Target, the bacillithiol system redox-active protein YtxJ from the Chryseobacterium group: MGFLDQFFGNSDTTENEKTSWQDLESVDEYRQALLHSFEKPVLFFKHSTTCFISKAVKKNLEKQISQSEDKHKVDLYYLDLLHFRPISNLMANDLNVSHQSPQAILIKNGEVKYNASHENIDFQNVVQALK

Starting antibody Fv, with its heavy chain (HC) and light chain (LC) each numbered sequentially: VH: DVQLQESGPSLVKPSQTLSLTCSVTGDSSSSSDLSWIRKFPGNRLEYMGYVDYDGGTEYNPSLKSRISITRDTSKNQYYLDLNSVTTEDTATYYCANYDPEYWGQGTLVTVSA VL: DIVLTQSPATLSVTPGNSVSLSCRASQSIDSFLHWYQQKSHESPRLLIKYASNSMSGIPSRFSGSGSGTDFTLSINSVETEDFGMYFCQQDVTNVWTFGGGTKLEIK

Predicted structure:
């Protein structure tokens, strides 16, 4: 029996494979997520659903989150760049962070604490930035 | 700094496909959407569409079945194809990105027999 | 579709005087309104983004205001280098639209 079977055997695929993303589909939802960062850190993840590289990055991030003991320290928000380009453009303007795809941005108390793109996205680094 | 340069034919016959290339050079952290915009005689601007870094696209509905915007990541080049052109497609064509904002010099394409 | 209506179509001004250019949206676009300048034989240049945020290197005589449906670009003490076309543009949707432009010309 493999190492992963012990961890995933007791938490069936429906519980451990579903990352609890909150979708950003309006400017108001984005603005509320920024305000929420004063209560609890928020992680924005944005990617285009049609890119193989972005899909692989998203899958790897979801795997890292599912295996993290610290996954509940941050609320997770997802932005679909194919449909909601204006929100990504506004985010880049508000946060003074260049638009990237895929990109992960950690906000705590209204301030950017972590920003990474492409293969550099790493949830352990997100957790480290919470300190 | 980023530099954008449009290239392609200056004359295209009606019913043919207009094909342009945008070459991007310079300090390319290459994360911005690449857009195509055209300026008609009479100074009207029309946004044609974009391709993002991941290959996602969206087009102006007025051009929907005639337009294709693509990219070649290995060459840092972006392409515009506009099918079935008419004289009303005569315009100066620009490629541009938004963040940071850069425009090419533009290339005049005349559609004429 | 979101329509941007610019007025006036042409604005004649003596250098040194101040002007205001209008852009009206057919529906609310929040602050997703941007202003471009285009001089003869040049590419468009972004002046103001999100209604009022001046781009780096833009002279302070340019300012933008408004939200919702009514937007204004103000040019205090117009200089001869300011003559040309001015366009507003919205990006509240993935596919942008431009206004029809205002030509700023010497009186």
């Amino acid at each position: 029996m493999g190492f992963l079977d012990q961890f995933f055997g007791n938490s069936d695929t429906t519980e451990n494979e579903k990352t609890s993303w909150q979708d950003l589909e309006s400017v108001d939802e984005y603005r509320q997520a920024l305000l929420h960062s004063f209560e609890k850190p928020v992680l924005f993840f944005k990617h285009s659903t049609t890119c193989f590289i972005s899909k692989a990055v998203k899958k790897n991030l979801e795997k890292q989150i599912s295996q993290s003991e610290d996954k509940h320290k941050v609320d997770l928000y997802y932005l679909d760049l194919l449909h909601f380009r204006p929100i990504s453009n506004l985010m880049a303007n508000d946060l003074n962070v260049s638009h990237q795809s895929p990109q992960a941005i950690l906000i705590k108390n209204g301030e950017v604490k972590y920003n990474a793109s492409h293969e550099n996205i790493d949830f352990q680094n997100v957790v480290q930035a919470l300190k | 700094d980023v530099q954008l340069q449009e290239s392609g034919p200056s004359l295209v016959k009606p019913s043919q496909t207009l094909s342009l290339t945008c070459s991007v050079t310079g300090d390319s952290s290459s994360s911005s959407d690449l857009s195509w915009i055209r300026k008609f005689p009479g100074n009207r601007l029309e946004y044609m569409g974009y391709v993002d870094y991941d290959g996602g696209t969206e087009y102006n509905p007025s051009l929907k079945s005639r337009i294709s915007i693509t990219r070649d990541t290995s060459k840092n080049q972006y392409y515009l194809d506009l099918n079935s052109v008419t004289t009303e497609d005569t315009a100066t064509y620009y490629c541009a990105n938004y963040d940071p904002e850069y425009w090419g010099q533009g290339t005049l394409v005349t559609v004429s027999a | 579709d979101i329509v941007l209506t610019q007025s006036p179509a042409t604005l004649s001004v003596t250098p040194g005087n101040s002007v205001s250019l209008s852009c009206r949206a057919s529906q609310s676009i929040d602050s997703f309104l941007h202003w471009y300048q285009q001089k003869s034989h040049e590419s468009p240049r972004l002046l103001i983004k999100y209604a009022s945020n001046s781009m780096s290197g833009i002279p302070s005589r340019f300012s933008g205001s408004g939200s919702g449906t009514d937007f204004t670009l103000s040019i205090n003490s117009v200089e001869t280098e300011d003559f040309g076309m001015y366009f507003c543009q919205q990006d509240v949707t993935n596919v942008w639209t431009f206004g029809g432009g205002t030509k700023l010309e010497i009186k």

Nothing here was measured experimentally; all structures and effects on binding are computational predictions.

## Mutant 1: LC D91L

The LC D91L replacement in CDR-L3 was predicted to weaken binding greatly. LC Asp91 had only grazed target Pro86 and Asn89, yet with leucine the complex could not be modelled reliably. Such light contact did not explain the loss, although a branched hydrophobic group may have fitted poorly beside the target's polar amide.

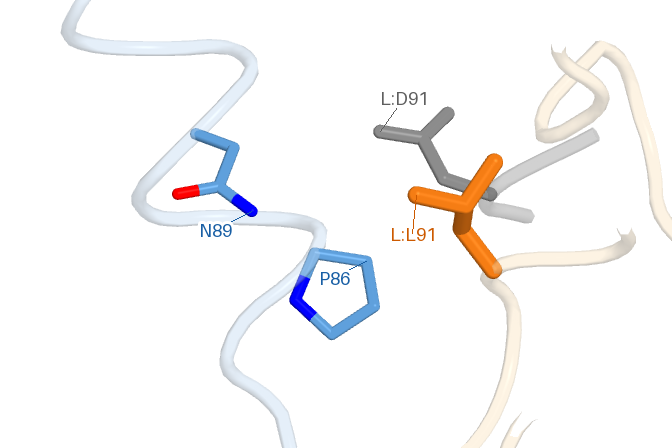
LC D91L beside target Pro86 and Asn89, with the old side chain in gray, the new one in orange and target residues in blue. Here and below, any dashes link polar atoms that lie close in one sampled model; the description keeps to bonds found in a majority of the models.

## Mutant 2: HC S31N

Predicted affinity was essentially unchanged by HC S31N in CDR-H1. HC Ser31 had hydrogen-bonded to Gln100 in a target loop, whereas asparagine found no lasting partner. HC Asp54 also stopped resting against target Ser48. Neither contact appeared to contribute much.

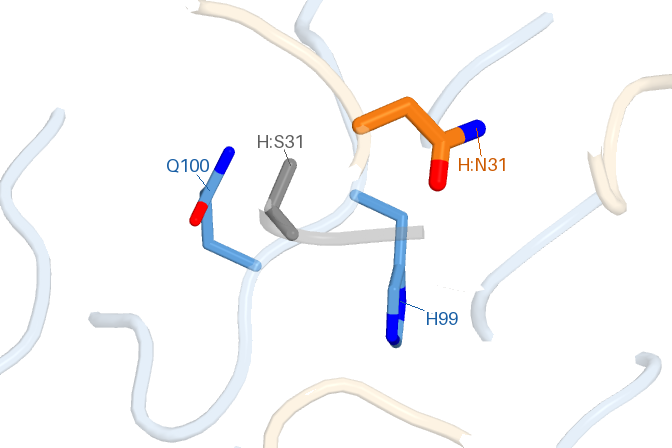
HC S31N near target His99 and Gln100.

## Mutant 3: LC W96T

The CDR-L3 mutant LC W96T performed about as well in silico as the starting design. LC Trp96 had lain against target Arg85, which the smaller threonine did not engage. Hydrogen bonds from HC Tyr47 to target Arg85 and from HC Ser31 to target Gln100 disappeared, as did a salt bridge between LC Asp30 and target Arg31. New hydrogen bonds, from the HC Ser30 backbone to target Gln100 and from HC Tyr98 to the backbone of target Asn89, may have compensated.

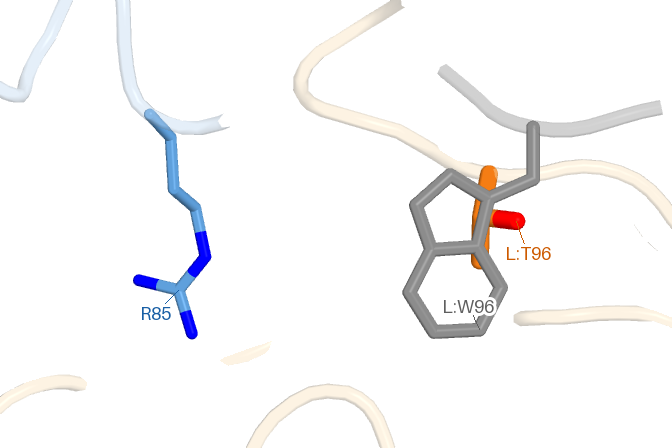
LC W96T next to target Arg85.

## Mutant 4: HC D54T

Replacement HC D54T in CDR-H2 had little effect on predicted binding. The aspartate had hydrogen-bonded to target Ser54, Ser101 and the Ser48 backbone, while touching Ser48 and Cys51. Threonine made a hydrogen bond to target Ser48 and stayed against Cys51. Elsewhere, the HC Ser29 backbone took over target Gln100 from HC Ser31, and the HC Tyr98 backbone bonded to target Arg85. A small, neutral polar group was apparently enough for this serine-rich patch.

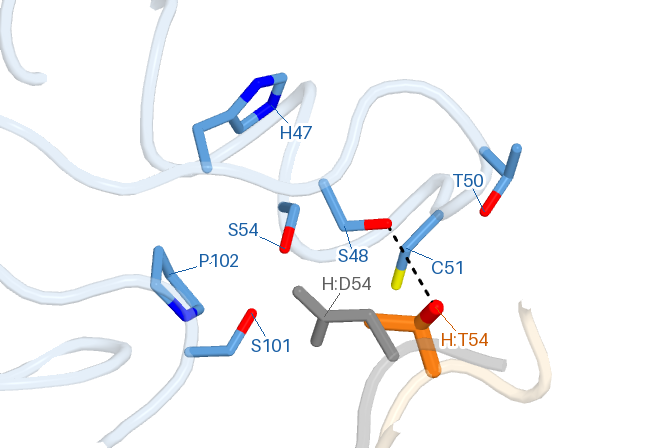
HC D54T among target residues including Ser48, Cys51, Ser54 and Ser101.

## Mutant 5: HC S31I

With HC S31I, predicted affinity stayed about level. Isoleucine could not reproduce the serine's hydrogen bond to target Gln100 and made no persistent contact of its own, while HC Tyr98 gained a hydrogen bond to target Ser88. The result again suggested that the serine's bond was dispensable.

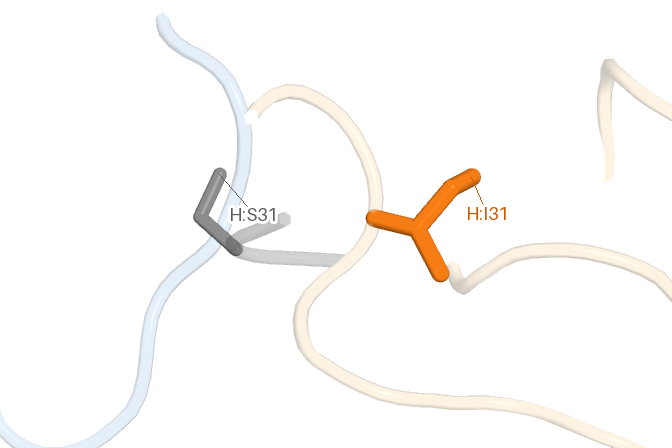
HC S31I, with the old binder superimposed on the new pose and no target residue near enough to be drawn.

## Mutant 6: HC Y98I

In CDR-H3, HC Y98I was predicted neither to strengthen nor to weaken binding appreciably. The tyrosine had leaned against target Asn89, but isoleucine kept no regular contact. The hydrogen bond from framework residue HC Tyr47 to target Arg85 was lost as well, so neither interaction seemed essential.

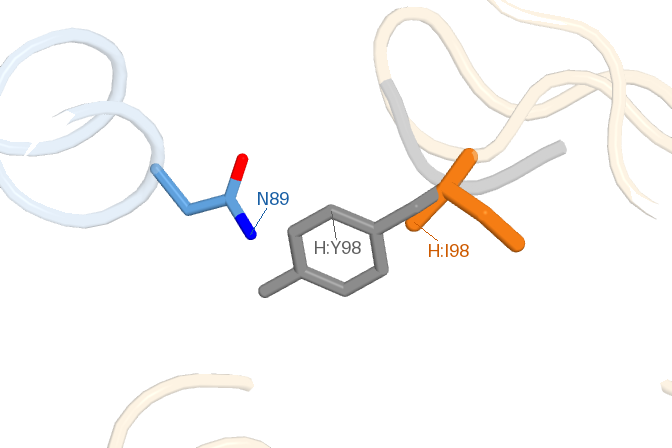
HC Y98I beside target Asn89.

## Mutant 7: LC Y50R

The CDR-L2 mutant LC Y50R underperformed severely in silico. LC Tyr50 had sat against Leu90 and Asn93 on a target helix and hydrogen-bonded to the backbone of Asn89 and Leu90. With arginine, no dependable binding arrangement emerged. A flexible, charged side chain was probably a poor substitute for a rigid ring that both covered a leucine and positioned a hydroxyl.

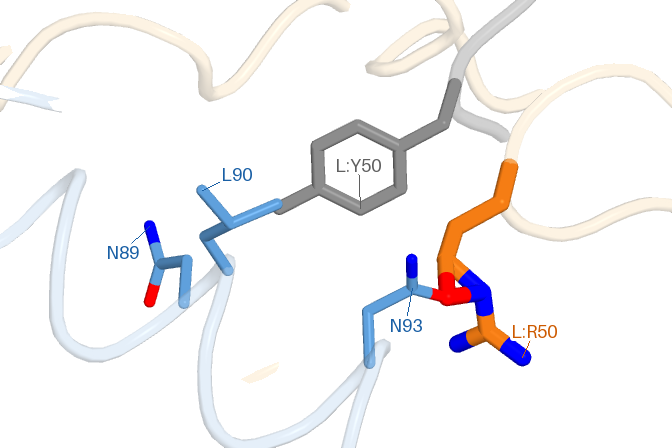
LC Y50R at target Asn89, Leu90 and Asn93.

## Mutant 8: HC S31L

HC S31L left predicted binding much as it was. Leucine gave up the hydrogen bond to target Gln100 without finding another partner, although neighbouring HC Ser32 came to rest against target His99. With asparagine, isoleucine and leucine all tolerated, this position appeared to place few demands on its side chain.

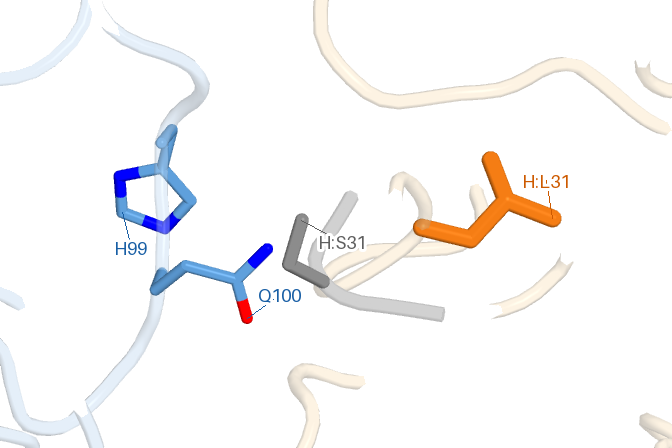
HC S31L near target His99 and Gln100.

## Mutant 9: LC Y50T

Predicted affinity was far lower for LC Y50T. The tyrosine's contacts with target Asn89, Leu90 and Asn93 gave way to a complex too uncertain to interpret. Threonine retained a hydroxyl, but was presumably too short to deliver it to the helix backbone or to cover the leucine.

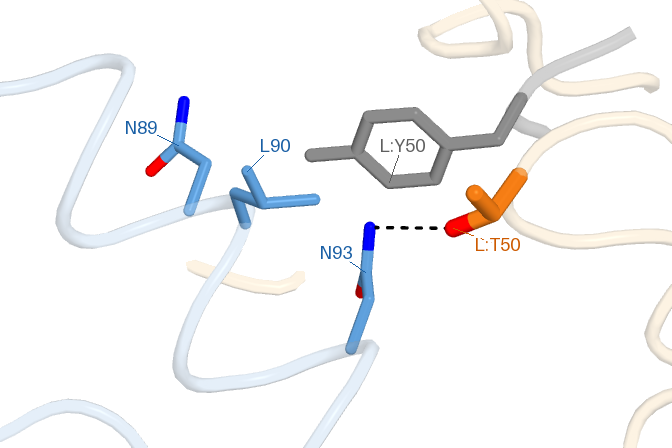
LC Y50T facing target Asn89, Leu90 and Asn93.

## Mutant 10: LC N94Y

Replacement LC N94Y in CDR-L3 was predicted to weaken binding sharply. LC Asn94 had hydrogen-bonded to the backbone of target Leu82 and Arg85, lain against Arg85 and bonded to it through its own backbone. The tyrosine mutant could not be placed on the target with confidence. A compact amide can both donate and accept hydrogen bonds where a loop enters a helix, and a bulky ring probably could not fit the same space.

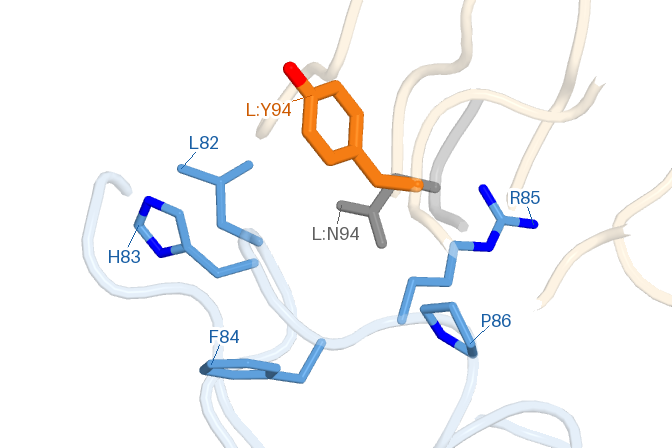
LC N94Y beside the target segment from Leu82 to Pro86.

## Mutant 11: HC Y50G

HC Y50G in CDR-H2 underperformed the starting design in silico. The ring of HC Tyr50 had rested against target Arg85. Glycine lost that contact, and the hydrogen bond from HC Tyr47 to the same arginine went with it. Aromatic rings pair well with arginine, so removing this one likely left it less well supported, although glycine may also have loosened the binder locally.

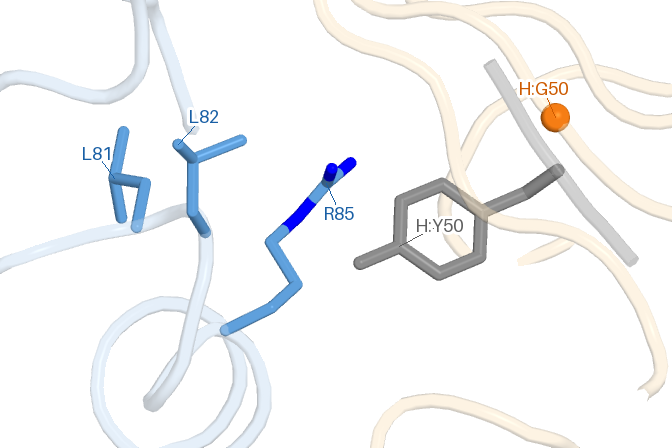
HC Y50G near target Leu81, Leu82 and Arg85.

## Mutant 12: LC Y50W

For LC Y50W, predicted affinity was lower. Tryptophan lay against target Asn89, Leu90 and Asn93, but did not make the tyrosine's hydrogen bonds to the backbone. The bonds from HC Ser31 to target Gln100 and from HC Tyr47 to target Arg85 also disappeared. The penalty was milder than with arginine or threonine, suggesting that an aromatic surface did part of the job and a correctly placed hydroxyl did the rest.

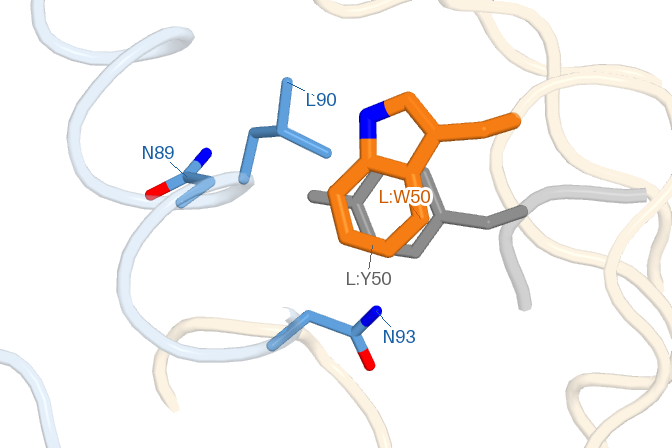
LC Y50W against target Asn89, Leu90 and Asn93.

## Mutant 13: HC D33Q

The CDR-H1 replacement HC D33Q was predicted to strengthen binding. HC Asp33 had only brushed target His99. Glutamine lay against that histidine and hydrogen-bonded to both it and target Arg85, probably because the longer side chain could span the gap between them.

New hydrogen bonds also joined HC Asp52 to target His99, HC Asp54 to target Ser48, and LC Asn94 to the backbone of target Leu81. HC Ser31 released target Gln100, and HC Asp54 no longer nestled against Ser48. This mutant became the best design so far, and HC D33Q was carried forward.

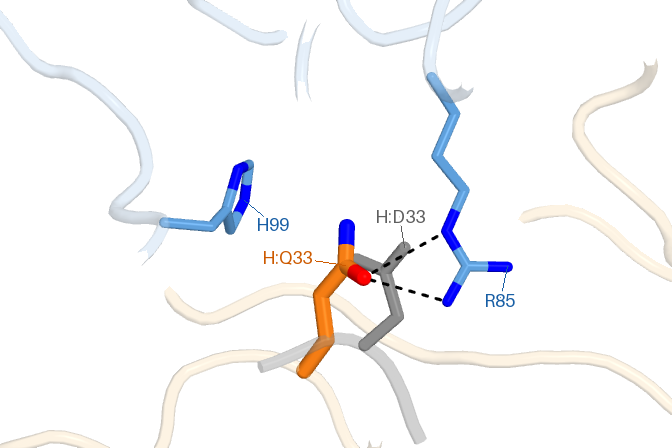
HC D33Q with target Arg85 and His99.

## Mutant 14: LC Y50W with HC Gln33

Added to the best design so far, LC Y50W underperformed by a wide margin in silico. Tryptophan again touched target Asn89, Leu90 and Asn93 without the tyrosine's hydrogen bonds to the backbone. The contacts did not explain why the penalty was larger this time, but HC Gln33 evidently could not make up for the missing tyrosine.

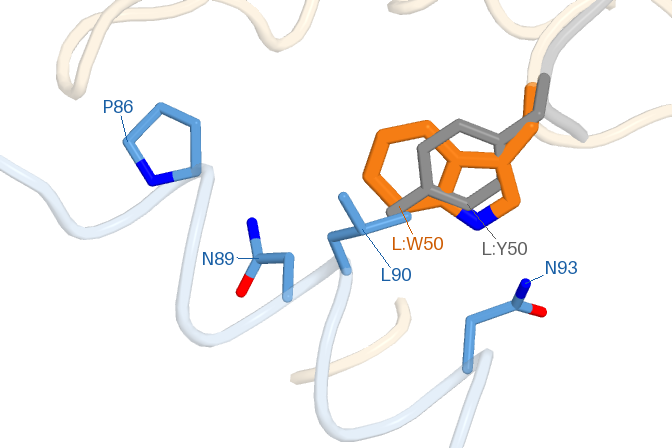
LC Y50W in the HC D33Q background, beside target Pro86, Asn89, Leu90 and Asn93.

## Mutant 15: LC V92Y

In CDR-L3, LC V92Y gave about the same predicted affinity as the best design so far. Valine and tyrosine both merely skimmed target Pro86, so the larger ring added little. LC Asp91 lost a hydrogen bond that it made to target Asn89 in the HC D33Q design. LC Asn94 lost its bond to the backbone of target Leu81 and the one from its own backbone to target Arg85, all without evident cost.

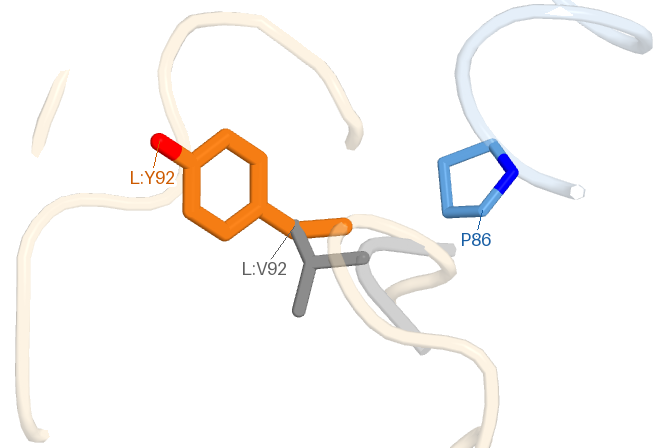
LC V92Y next to target Pro86.

## Mutant 16: HC D52A

HC D52A in CDR-H2 was predicted to weaken binding greatly relative to the best design so far. The aspartate had touched and hydrogen-bonded to target His99, whereas alanine only grazed target Arg85. HC Asp54 lost its bonds to target Ser54 and the Ser48 backbone, and HC Tyr50 replaced HC Tyr47 in bonding to target Arg85. The carboxylate therefore seemed both to hold the histidine and to help position its own loop.

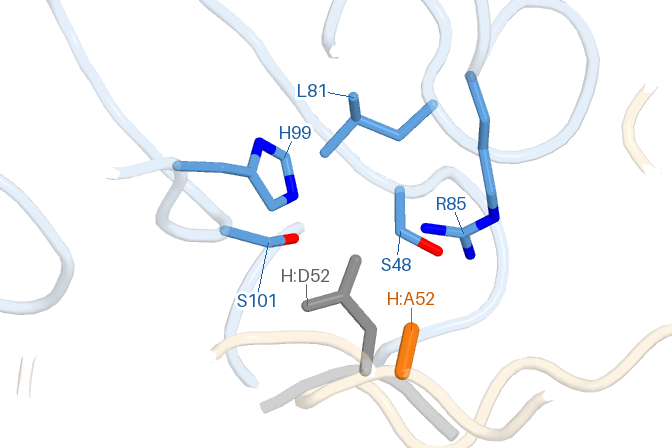
HC D52A amid target Ser48, Leu81, Arg85, His99 and Ser101.

## Mutant 17: HC E58L

The CDR-H2 mutant HC E58L outperformed the best design so far in silico. Glutamate had made only glancing contact with target Leu82, and leucine was similarly light against Leu82 and Arg85. Elsewhere, HC Tyr47 settled against target Arg85, and HC Ser31 touched target His99 and hydrogen-bonded to its backbone. Bonds from HC Asp54 to the backbone of target Ser48 and from LC Asn94 to that of target Leu81 were lost.

A nonpolar side chain may have been a better neighbour for the target leucine than a carboxylate, although its sparse contacts did not establish the cause. The replacement was kept.

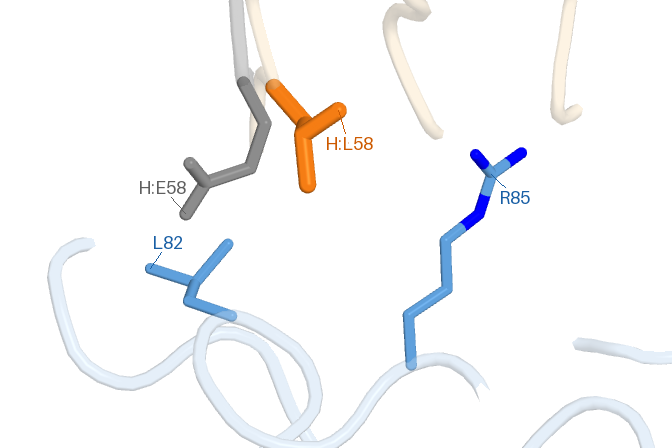
HC E58L near target Leu82 and Arg85.

## The final design

The best design overall combined HC D33Q and HC E58L. Its interface was modelled with confidence, and its predicted affinity was far higher than that of the starting design.

Final sequence: VH: DVQLQESGPSLVKPSQTLSLTCSVTGDSSSSSQLSWIRKFPGNRLEYMGYVDYDGGTLYNPSLKSRISITRDTSKNQYYLDLNSVTTEDTATYYCANYDPEYWGQGTLVTVSA VL: DIVLTQSPATLSVTPGNSVSLSCRASQSIDSFLHWYQQKSHESPRLLIKYASNSMSGIPSRFSGSGSGTDFTLSINSVETEDFGMYFCQQDVTNVWTFGGGTKLEIK

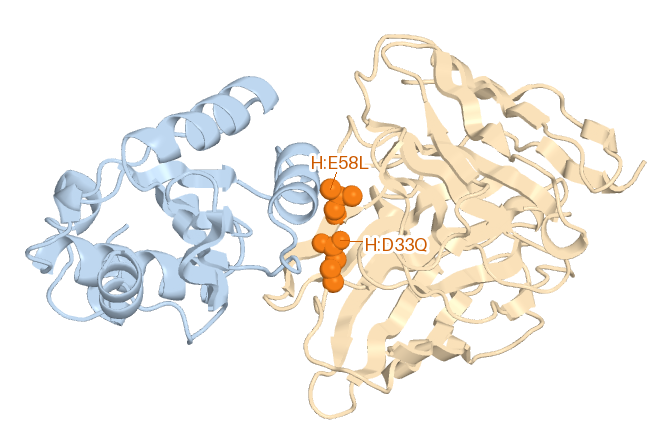
The final complex, with the target in pale blue, the binder in pale orange and the side chains changed by HC D33Q and HC E58L as orange spheres.

The predictions favored a binder that gripped both the target helix running from Arg85 to Asn93 and the loop around His99. On the helix, they favored tyrosine at LC 50, covering target Leu90 and bonding to the backbone, a compact amide at LC 94 and aspartate at LC 91 beside target Asn89. Target Arg85 was best served by an aromatic ring at HC 50 and a glutamine at HC 33 that also reached target His99. That histidine favored aspartate at HC 52, while leucine was preferred to glutamate at HC 58, near target Leu82.

HC 31, HC 54, HC 98, LC 92 and LC 96 tolerated the replacements tried, without predicted gain. The changes to avoid, according to the predictions, were arginine, threonine or tryptophan at LC 50, leucine at LC 91, a bulky ring at LC 94, and truncation of the side chains at HC 50 or HC 52.